Engineer: The target is a DUF2922 domain-containing protein from Clostridiaceae, possibly a single domain of it: MNQRLELNFVKTDGAGARISLPNPDTSLEAEAVQNAMEAMIATDVFAPGGVALAAAQSARIVTTEITELDFEV

The starting nanobody, numbered sequentially along its chain, is: QVQLQESGGGLVQAGGSLRLSCAASGINVAYENWAWYRQTPGKQRERIAIIFFFGITDYVDSVKGRFTISRDDAKNTMYLQMNSLIPEDTAVYYCNLFDFSPSYKRDFWGRGTQVTVSS

Here is the predicted structure of the unmutated complex.
């Protein structure tokens, strides 16, 4: 099962920014993720496209499942 | 009580390498963030590297490509691999463990370890 953690932010110019992290710990609590997103904003270490992050918008775990169908072509 | 202990500092010739460690006790580091700072006499402490609990890292320009921050949560330890050292890297290096949680705001510091790079 392929999983990723998507962190969605609003930048200071009002545009969205998404950061995707592979292999998340699935026992993560929402508060822990939000606190880490707030730390990213407060430390000003991530500026996608040169524009700083202003607020945490949302976070989600995305799970992808692929089932190969068996047929002759 | 939370304690942070740096190790791995010392004297090294220019071009050499050192590996700093910072071990935490009295706290679960799994959702905490770490940083390395350095300070030279007469100057303010400068954050040089940062690592978040889910692995995002950043560095100041003066150390990019030479220094690598990492963490091992199973050992409650953060590391700084310092390569291609130059005399300007001479400083006291501090580890910092922090978060901005409303439930448990944390900002802990080690005592520092001296790094001296001779030319």
């Amino acid at each position: 099962m392929n999983q990723r953690l998507e962190l969605n932010f609003v930048k200071t110019d009002g545009a969205g920014a998404r950061i995707s992290l592979p292999n998340p710990d699935t026992s993560l609590e929402a508060e822990a993720v939000q606190n880490a997103m707030e730390a990213m904003i407060a430390t000003d270490v991530f500026a996608p496209g040169g524009v700083a992050l202003a607020a945490a918008q949302s976070a989600r775990i995305v799970t992808t499942e692929i089932t190969e169908l068996d047929f002759e072509v | 009580q939370v304690q942070l202990q740096e190790s791995g500092g010392g004297l090294v010739q220019a071009g050499g390498s050192l590996r700093l460690s910072c071990a935490a006790s009295g706290i679960n580091v799994a959702y905490e963030n770490w940083a390395w700072y350095r300070q030279t006499p007469g100057k303010q402490r400068e954050r040089i590297a940062i690592i978040f609990f889910f692995g995002i890292t950043d560095y100041v320009d003066s150390v990019k490509g030479r220094f690598t921050i990492s963490r091992d949560d199973a050992k409650n330890t953060m590391y700084l691999q310092m390569n291609s050292l130059i005399p300007e890297d001479t400083a006291v290096y501090y580890c910092n463990l922090f978060d901005f949680s409303p439930s448990y705001k944390r900002d802990f510091w080690g005592r520092g370890t001296q790094v001296t790079v001779s030319s």

Analyst: All the structures and changes in binding here are computed, not measured.

Engineer: Imagine the starting binder with only S101R, in CDR3. How would its affinity compare?

Analyst: Predicted affinity is comparable, so the starting design remains the running best. S101 only grazes target N35, and the arginine variant cannot be placed reliably enough to read its contacts.

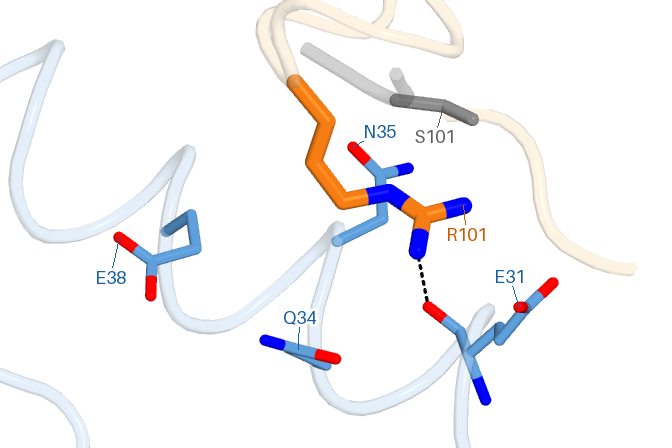
S101R beside target E31, Q34, N35 and E38, with the old side chain gray, the new one orange and target residues blue. These views use one predicted model apiece and draw its polar contacts as dashes; a bond that most other predictions lack is treated as absent in the text.

Engineer: Does binding rise after P102V, next door?

Analyst: No, it stays flat in the prediction, and proline stays. P102 brushes target N35, whereas valine rests against target E31 and binder F100 gains a backbone hydrogen bond to N35. These contacts bring no net benefit.

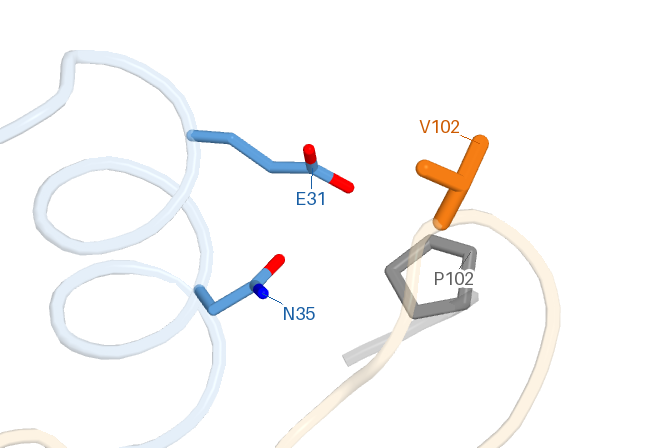
P102V with target E31 and N35.

Engineer: Would you keep or drop I56M, in CDR2?

Analyst: Predicted binding doesn't shift, so we stay with isoleucine, which lies against the target's hydrophobic L21 and M40. Methionine is also hydrophobic, but this variant's placement is uncertain.

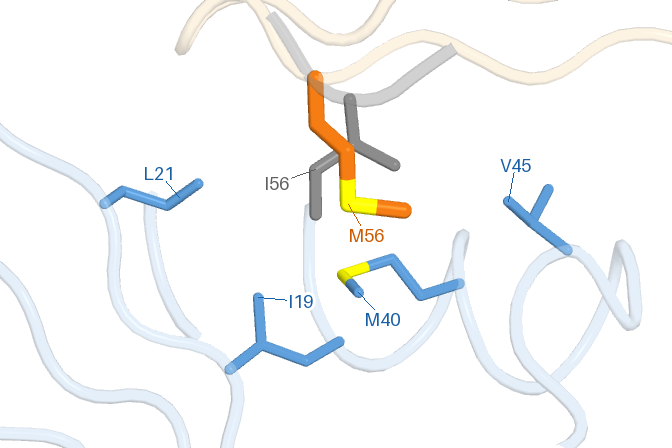
I56M with target I19, L21, M40 and V45.

Engineer: In which direction does A30R, in CDR1, push binding?

Analyst: Upward in the model, making this the running best. Alanine has no consistent contact, while arginine forms a salt bridge with target D25 and a hydrogen bond to S27. Its length and positive charge probably let it reach polar partners that alanine cannot.

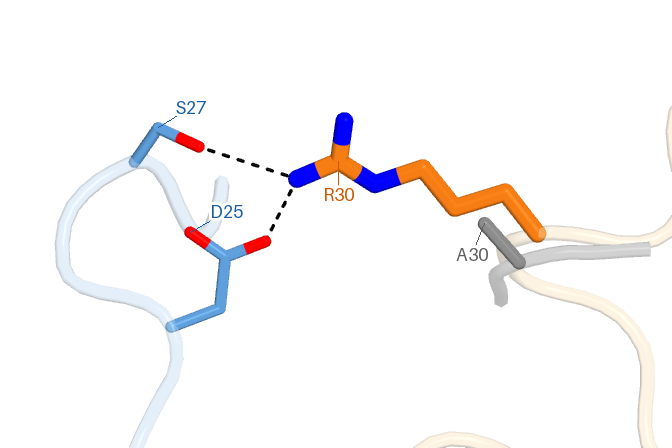
A30R with target D25 and S27.

Engineer: Suppose the running best changes only by F53Y, in CDR2. How does affinity compare?

Analyst: It is predicted to be higher, and we carry Y53 forward. The ring keeps its contacts with target L28, A32, V33 and A36, while the added hydroxyl allows a hydrogen bond to the backbone of target E29. Binder R30 also gains a bond to the S27 backbone, and binder F54 reaches target V33 and M37. Tyrosine seems suited to a spot where a hydrophobic surface meets exposed loop backbone.

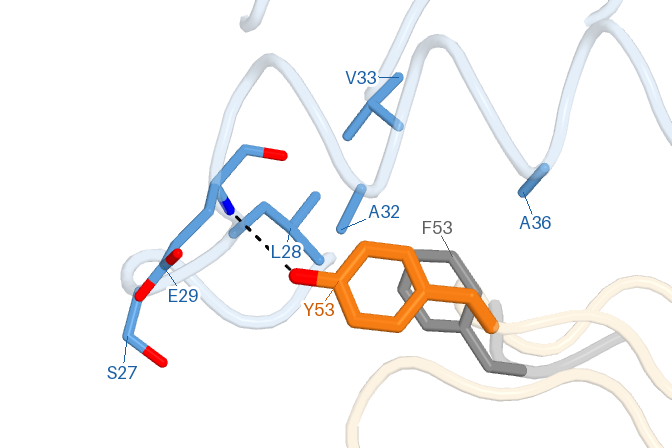
F53Y with target S27, L28, E29, A32, V33 and A36.

Engineer: Does binding rise with Y31T+F54L, in CDR1 and CDR2?

Analyst: No, predicted binding falls, and both are dropped. Y31 hydrogen-bonds to target E29 and touches A32, but threonine only skims L28. F54 spans target L5, L7 and L21 on the strands and V33, A36, M37 and M40 on the helix; leucine loses V33, M37 and M40. Binder Y53 also trades its E29 bond for backbone bonds to target A32 and A36. Both replacements may be too small, though their effects cannot be separated.

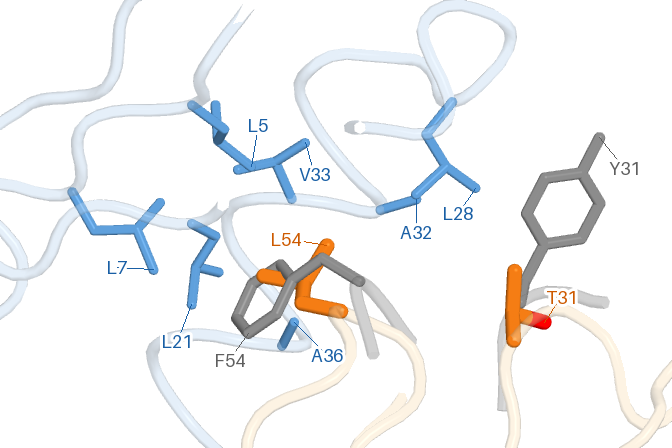
Y31T+F54L with target L5, L7, L21, L28, A32, V33 and A36.

Engineer: Keep or drop D58L, in CDR2?

Analyst: Drop it; predicted binding suffers badly. Aspartate sits against target V45, so leucine might seem a natural partner, yet the variant has no dependable modelled arrangement. The position may need a polar side chain.

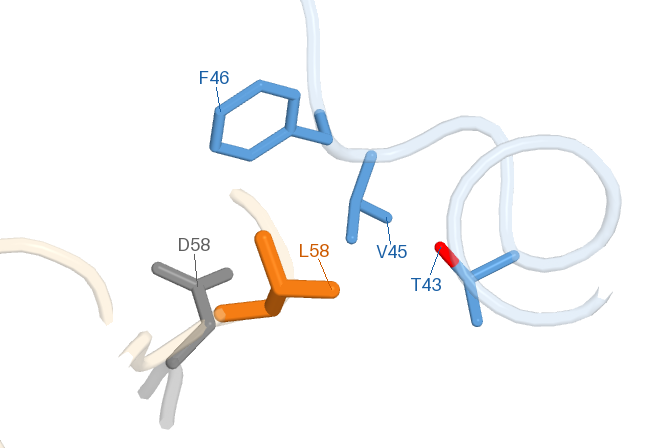
D58L with target T43, V45 and F46.

Engineer: Which way does F52W, also in CDR2, move binding?

Analyst: Sharply downward in the prediction, so F52 stays. It nestles against target A39, M40 and V45. Tryptophan may be too bulky there, although the variant's position is too uncertain to show a clash.

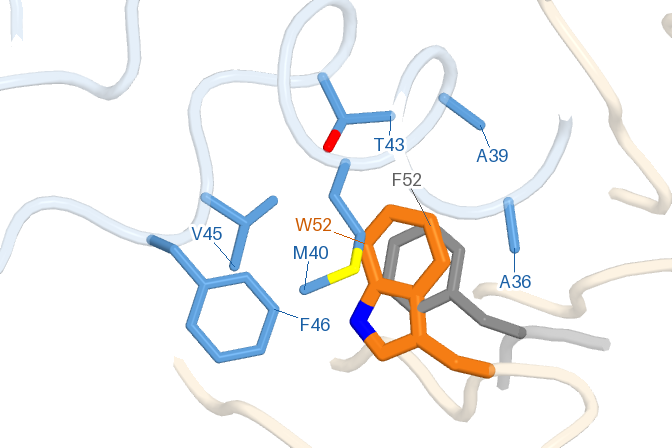
F52W with target A36, A39, M40, T43, V45 and F46.

Engineer: Picture the running best with R30Y+F52W. How would affinity compare?

Analyst: Far lower, as computed, so neither is kept. The pair replaces both the arginine that hydrogen-bonds to target S27 and the phenylalanine against A39, M40 and V45, and no reliable complex emerges. F52W alone already causes a large loss, so this says little about R30Y.

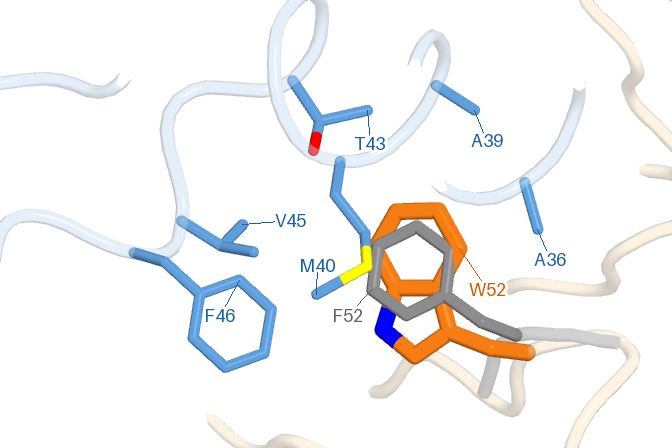
F52W, from the R30Y+F52W variant, with target A36, A39, M40, T43, V45 and F46.

Engineer: Does binding rise after Y31Q+S103K, in CDR1 and CDR3?

Analyst: Yes, it is predicted to rise, and both join the running best. Glutamine's amide preserves the hydrogen bond to target E29, and the contact with A32 survives without a ring. Neither serine nor lysine at 103 has a lasting target contact. The contacts don't explain the gain, and neither mutation can take the credit alone.

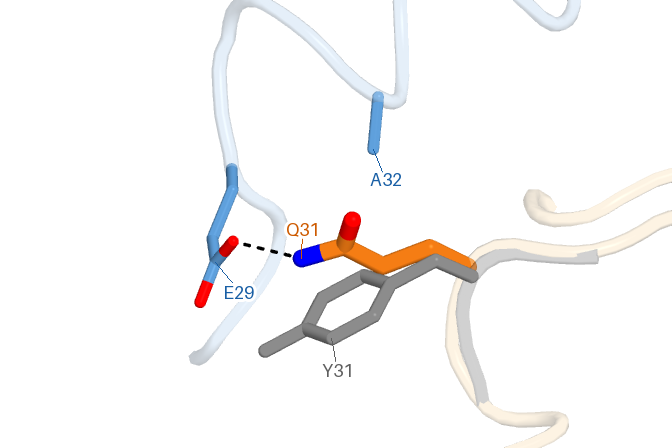
Y31Q, from the Y31Q+S103K variant, with target E29 and A32.

Engineer: Would you keep or drop the reversion Y53F?

Analyst: Drop it; modelled binding suffers greatly. The ring still meets target L28, A32, V33 and A36, but the bond to the E29 backbone disappears. Binder R30 loses a bond to target S27, Q31 loses its bond to E29, and F54 leaves V33, although I56 picks up target I19. The hydroxyl probably helps hold neighboring contacts in place too.

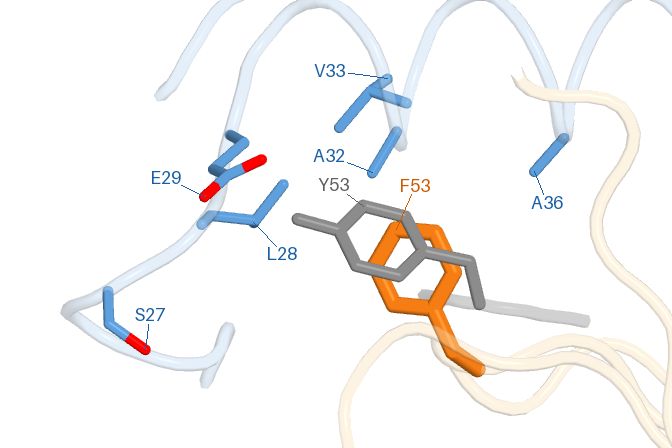
Y53F with target S27, L28, E29, A32, V33 and A36.

Engineer: In which direction does F52L+Y53L push binding?

Analyst: Steeply downward in the model, so both rings stay. Leucine at 52 loses target V45, and leucine at 53 loses L28, V33 and the E29 backbone bond. Binder F54 pulls away from target L7, M37 and M40, and new bonds from binder Q31 and N33 to target N35 don't compensate. Together, the leucines seem to fill this surface less well.

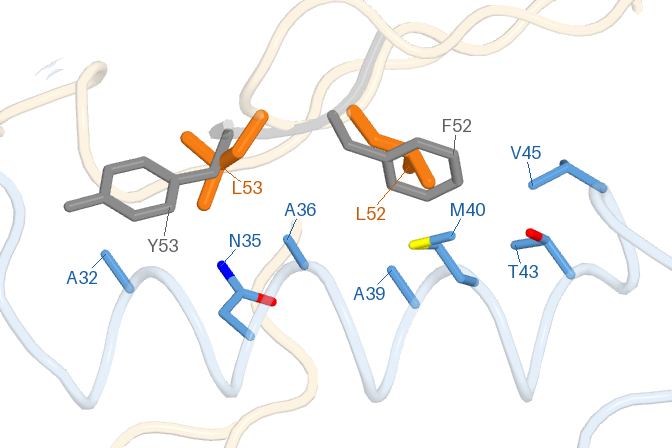
F52L+Y53L with target A32, N35, A36, A39, M40, T43 and V45.

Engineer: Imagine changing only D58N. How would affinity compare?

Analyst: Predicted affinity is higher, giving a new running best. Asparagine keeps the contact with target V45, hydrogen-bonds to its backbone and also touches F46. Binder F52 shifts from target V45 to F46, and F54 from L21 to L28. A neutral amide can donate a hydrogen bond, which charged aspartate and leucine side chains cannot, and that may be why it suits this loop.

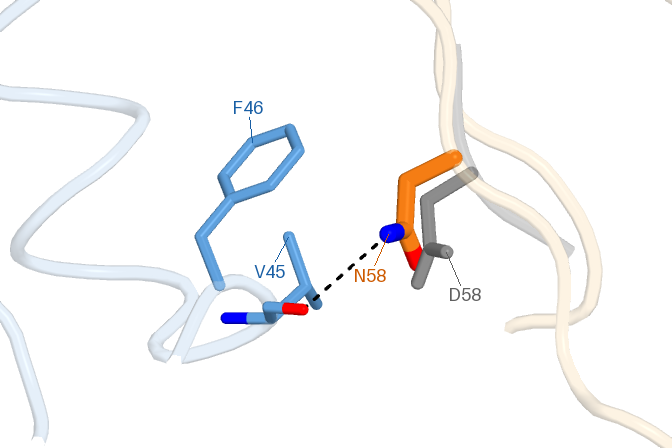
D58N with target V45 and F46.

Engineer: Does binding rise with the adjacent T57E?

Analyst: No, the prediction stays flat, and threonine remains. Either side chain only skims target F46, so the added charge apparently finds no partner.

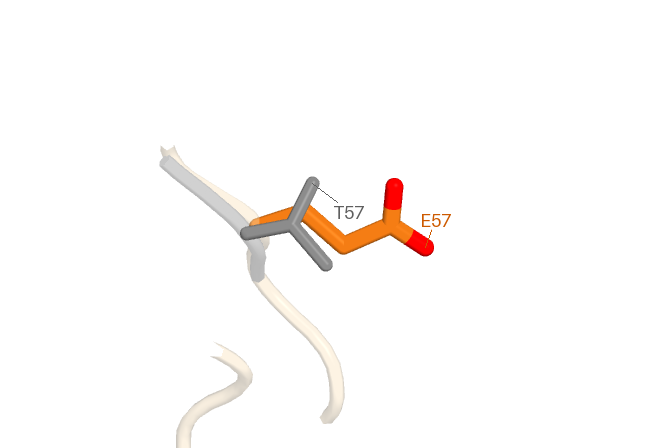
T57E, with no target residue close enough to be drawn.

Engineer: Keep or drop F100V+Y104H, both in CDR3?

Analyst: Keep it; predicted binding improves, and this becomes the running best. F100 leans on target A42 and T43, whereas valine sits along the helix at E38, A39 and A42. Y104 grazes target E31 and N35, and histidine only N35. Binder S101 gains a hydrogen bond to N35. The loop may settle better against the helix, but either mutation could be responsible.

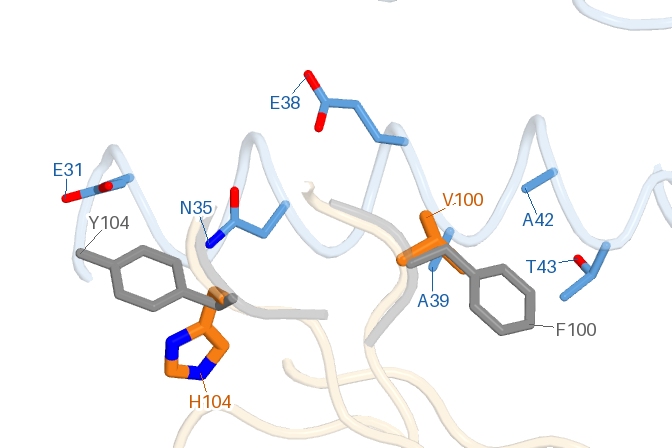
F100V+Y104H with target E31, N35, E38, A39, A42 and T43.

Engineer: Which way does F52M+S101Y push binding?

Analyst: Downward in the prediction, so neither is carried forward. Methionine retains F52's contacts with target A39, M40 and F46 and adds A36. Tyrosine touches target E31 and N35 but lacks serine's hydrogen bond to N35. Binder I50 also loses target V45, and V100 loses A42. The lost bond or the more flexible methionine could each contribute.

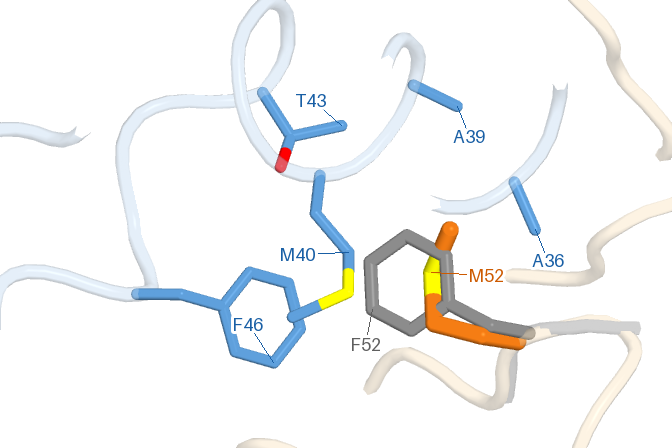
F52M, from the F52M+S101Y variant, with target A36, A39, M40, T43 and F46.

Engineer: Which design is best overall?

Analyst: The one carrying A30R+Y31Q+F53Y+D58N+F100V+S103K+Y104H. It is predicted to bind far better than the start, with a confidently modelled interface. Its sequence is: QVQLQESGGGLVQAGGSLRLSCAASGINVRQENWAWYRQTPGKQRERIAIIFYFGITNYVDSVKGRFTISRDDAKNTMYLQMNSLIPEDTAVYYCNLFDVSPKHKRDFWGRGTQVTVSS

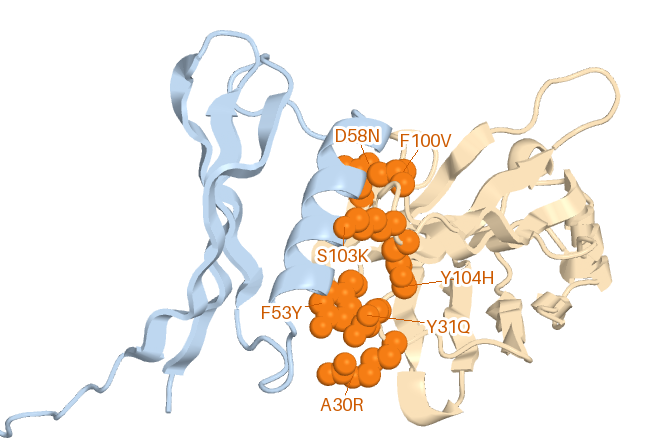
The final complex, with the target pale blue, the binder pale orange and side chains that differ from the start as orange spheres.

Engineer: What does this target want from a binder?

Analyst: The predictions favor an aromatic CDR2 core. Binder F52 covers target A39, M40 and F46, Y53 lies on the helix while bonding to the E29 backbone, and F54 spans the hydrophobic surface between helix and strands. Binder I50, I56 and F98 add hydrophobic contact around them.

At the edges, they favor hydrogen-bonding side chains: binder R30 for target S27, Q31 for E29, S101 for N35, and R47 and N58 for the backbones of T43 and V45. A compact V100 fits along the helix, though it comes paired with H104, as Q31 does with K103.

They argue against tryptophan at 52, removing the hydroxyl at 53, and leucine at 58. Every variant that swaps a core ring for leucine or methionine is also predicted to bind worse, though each carries a second mutation.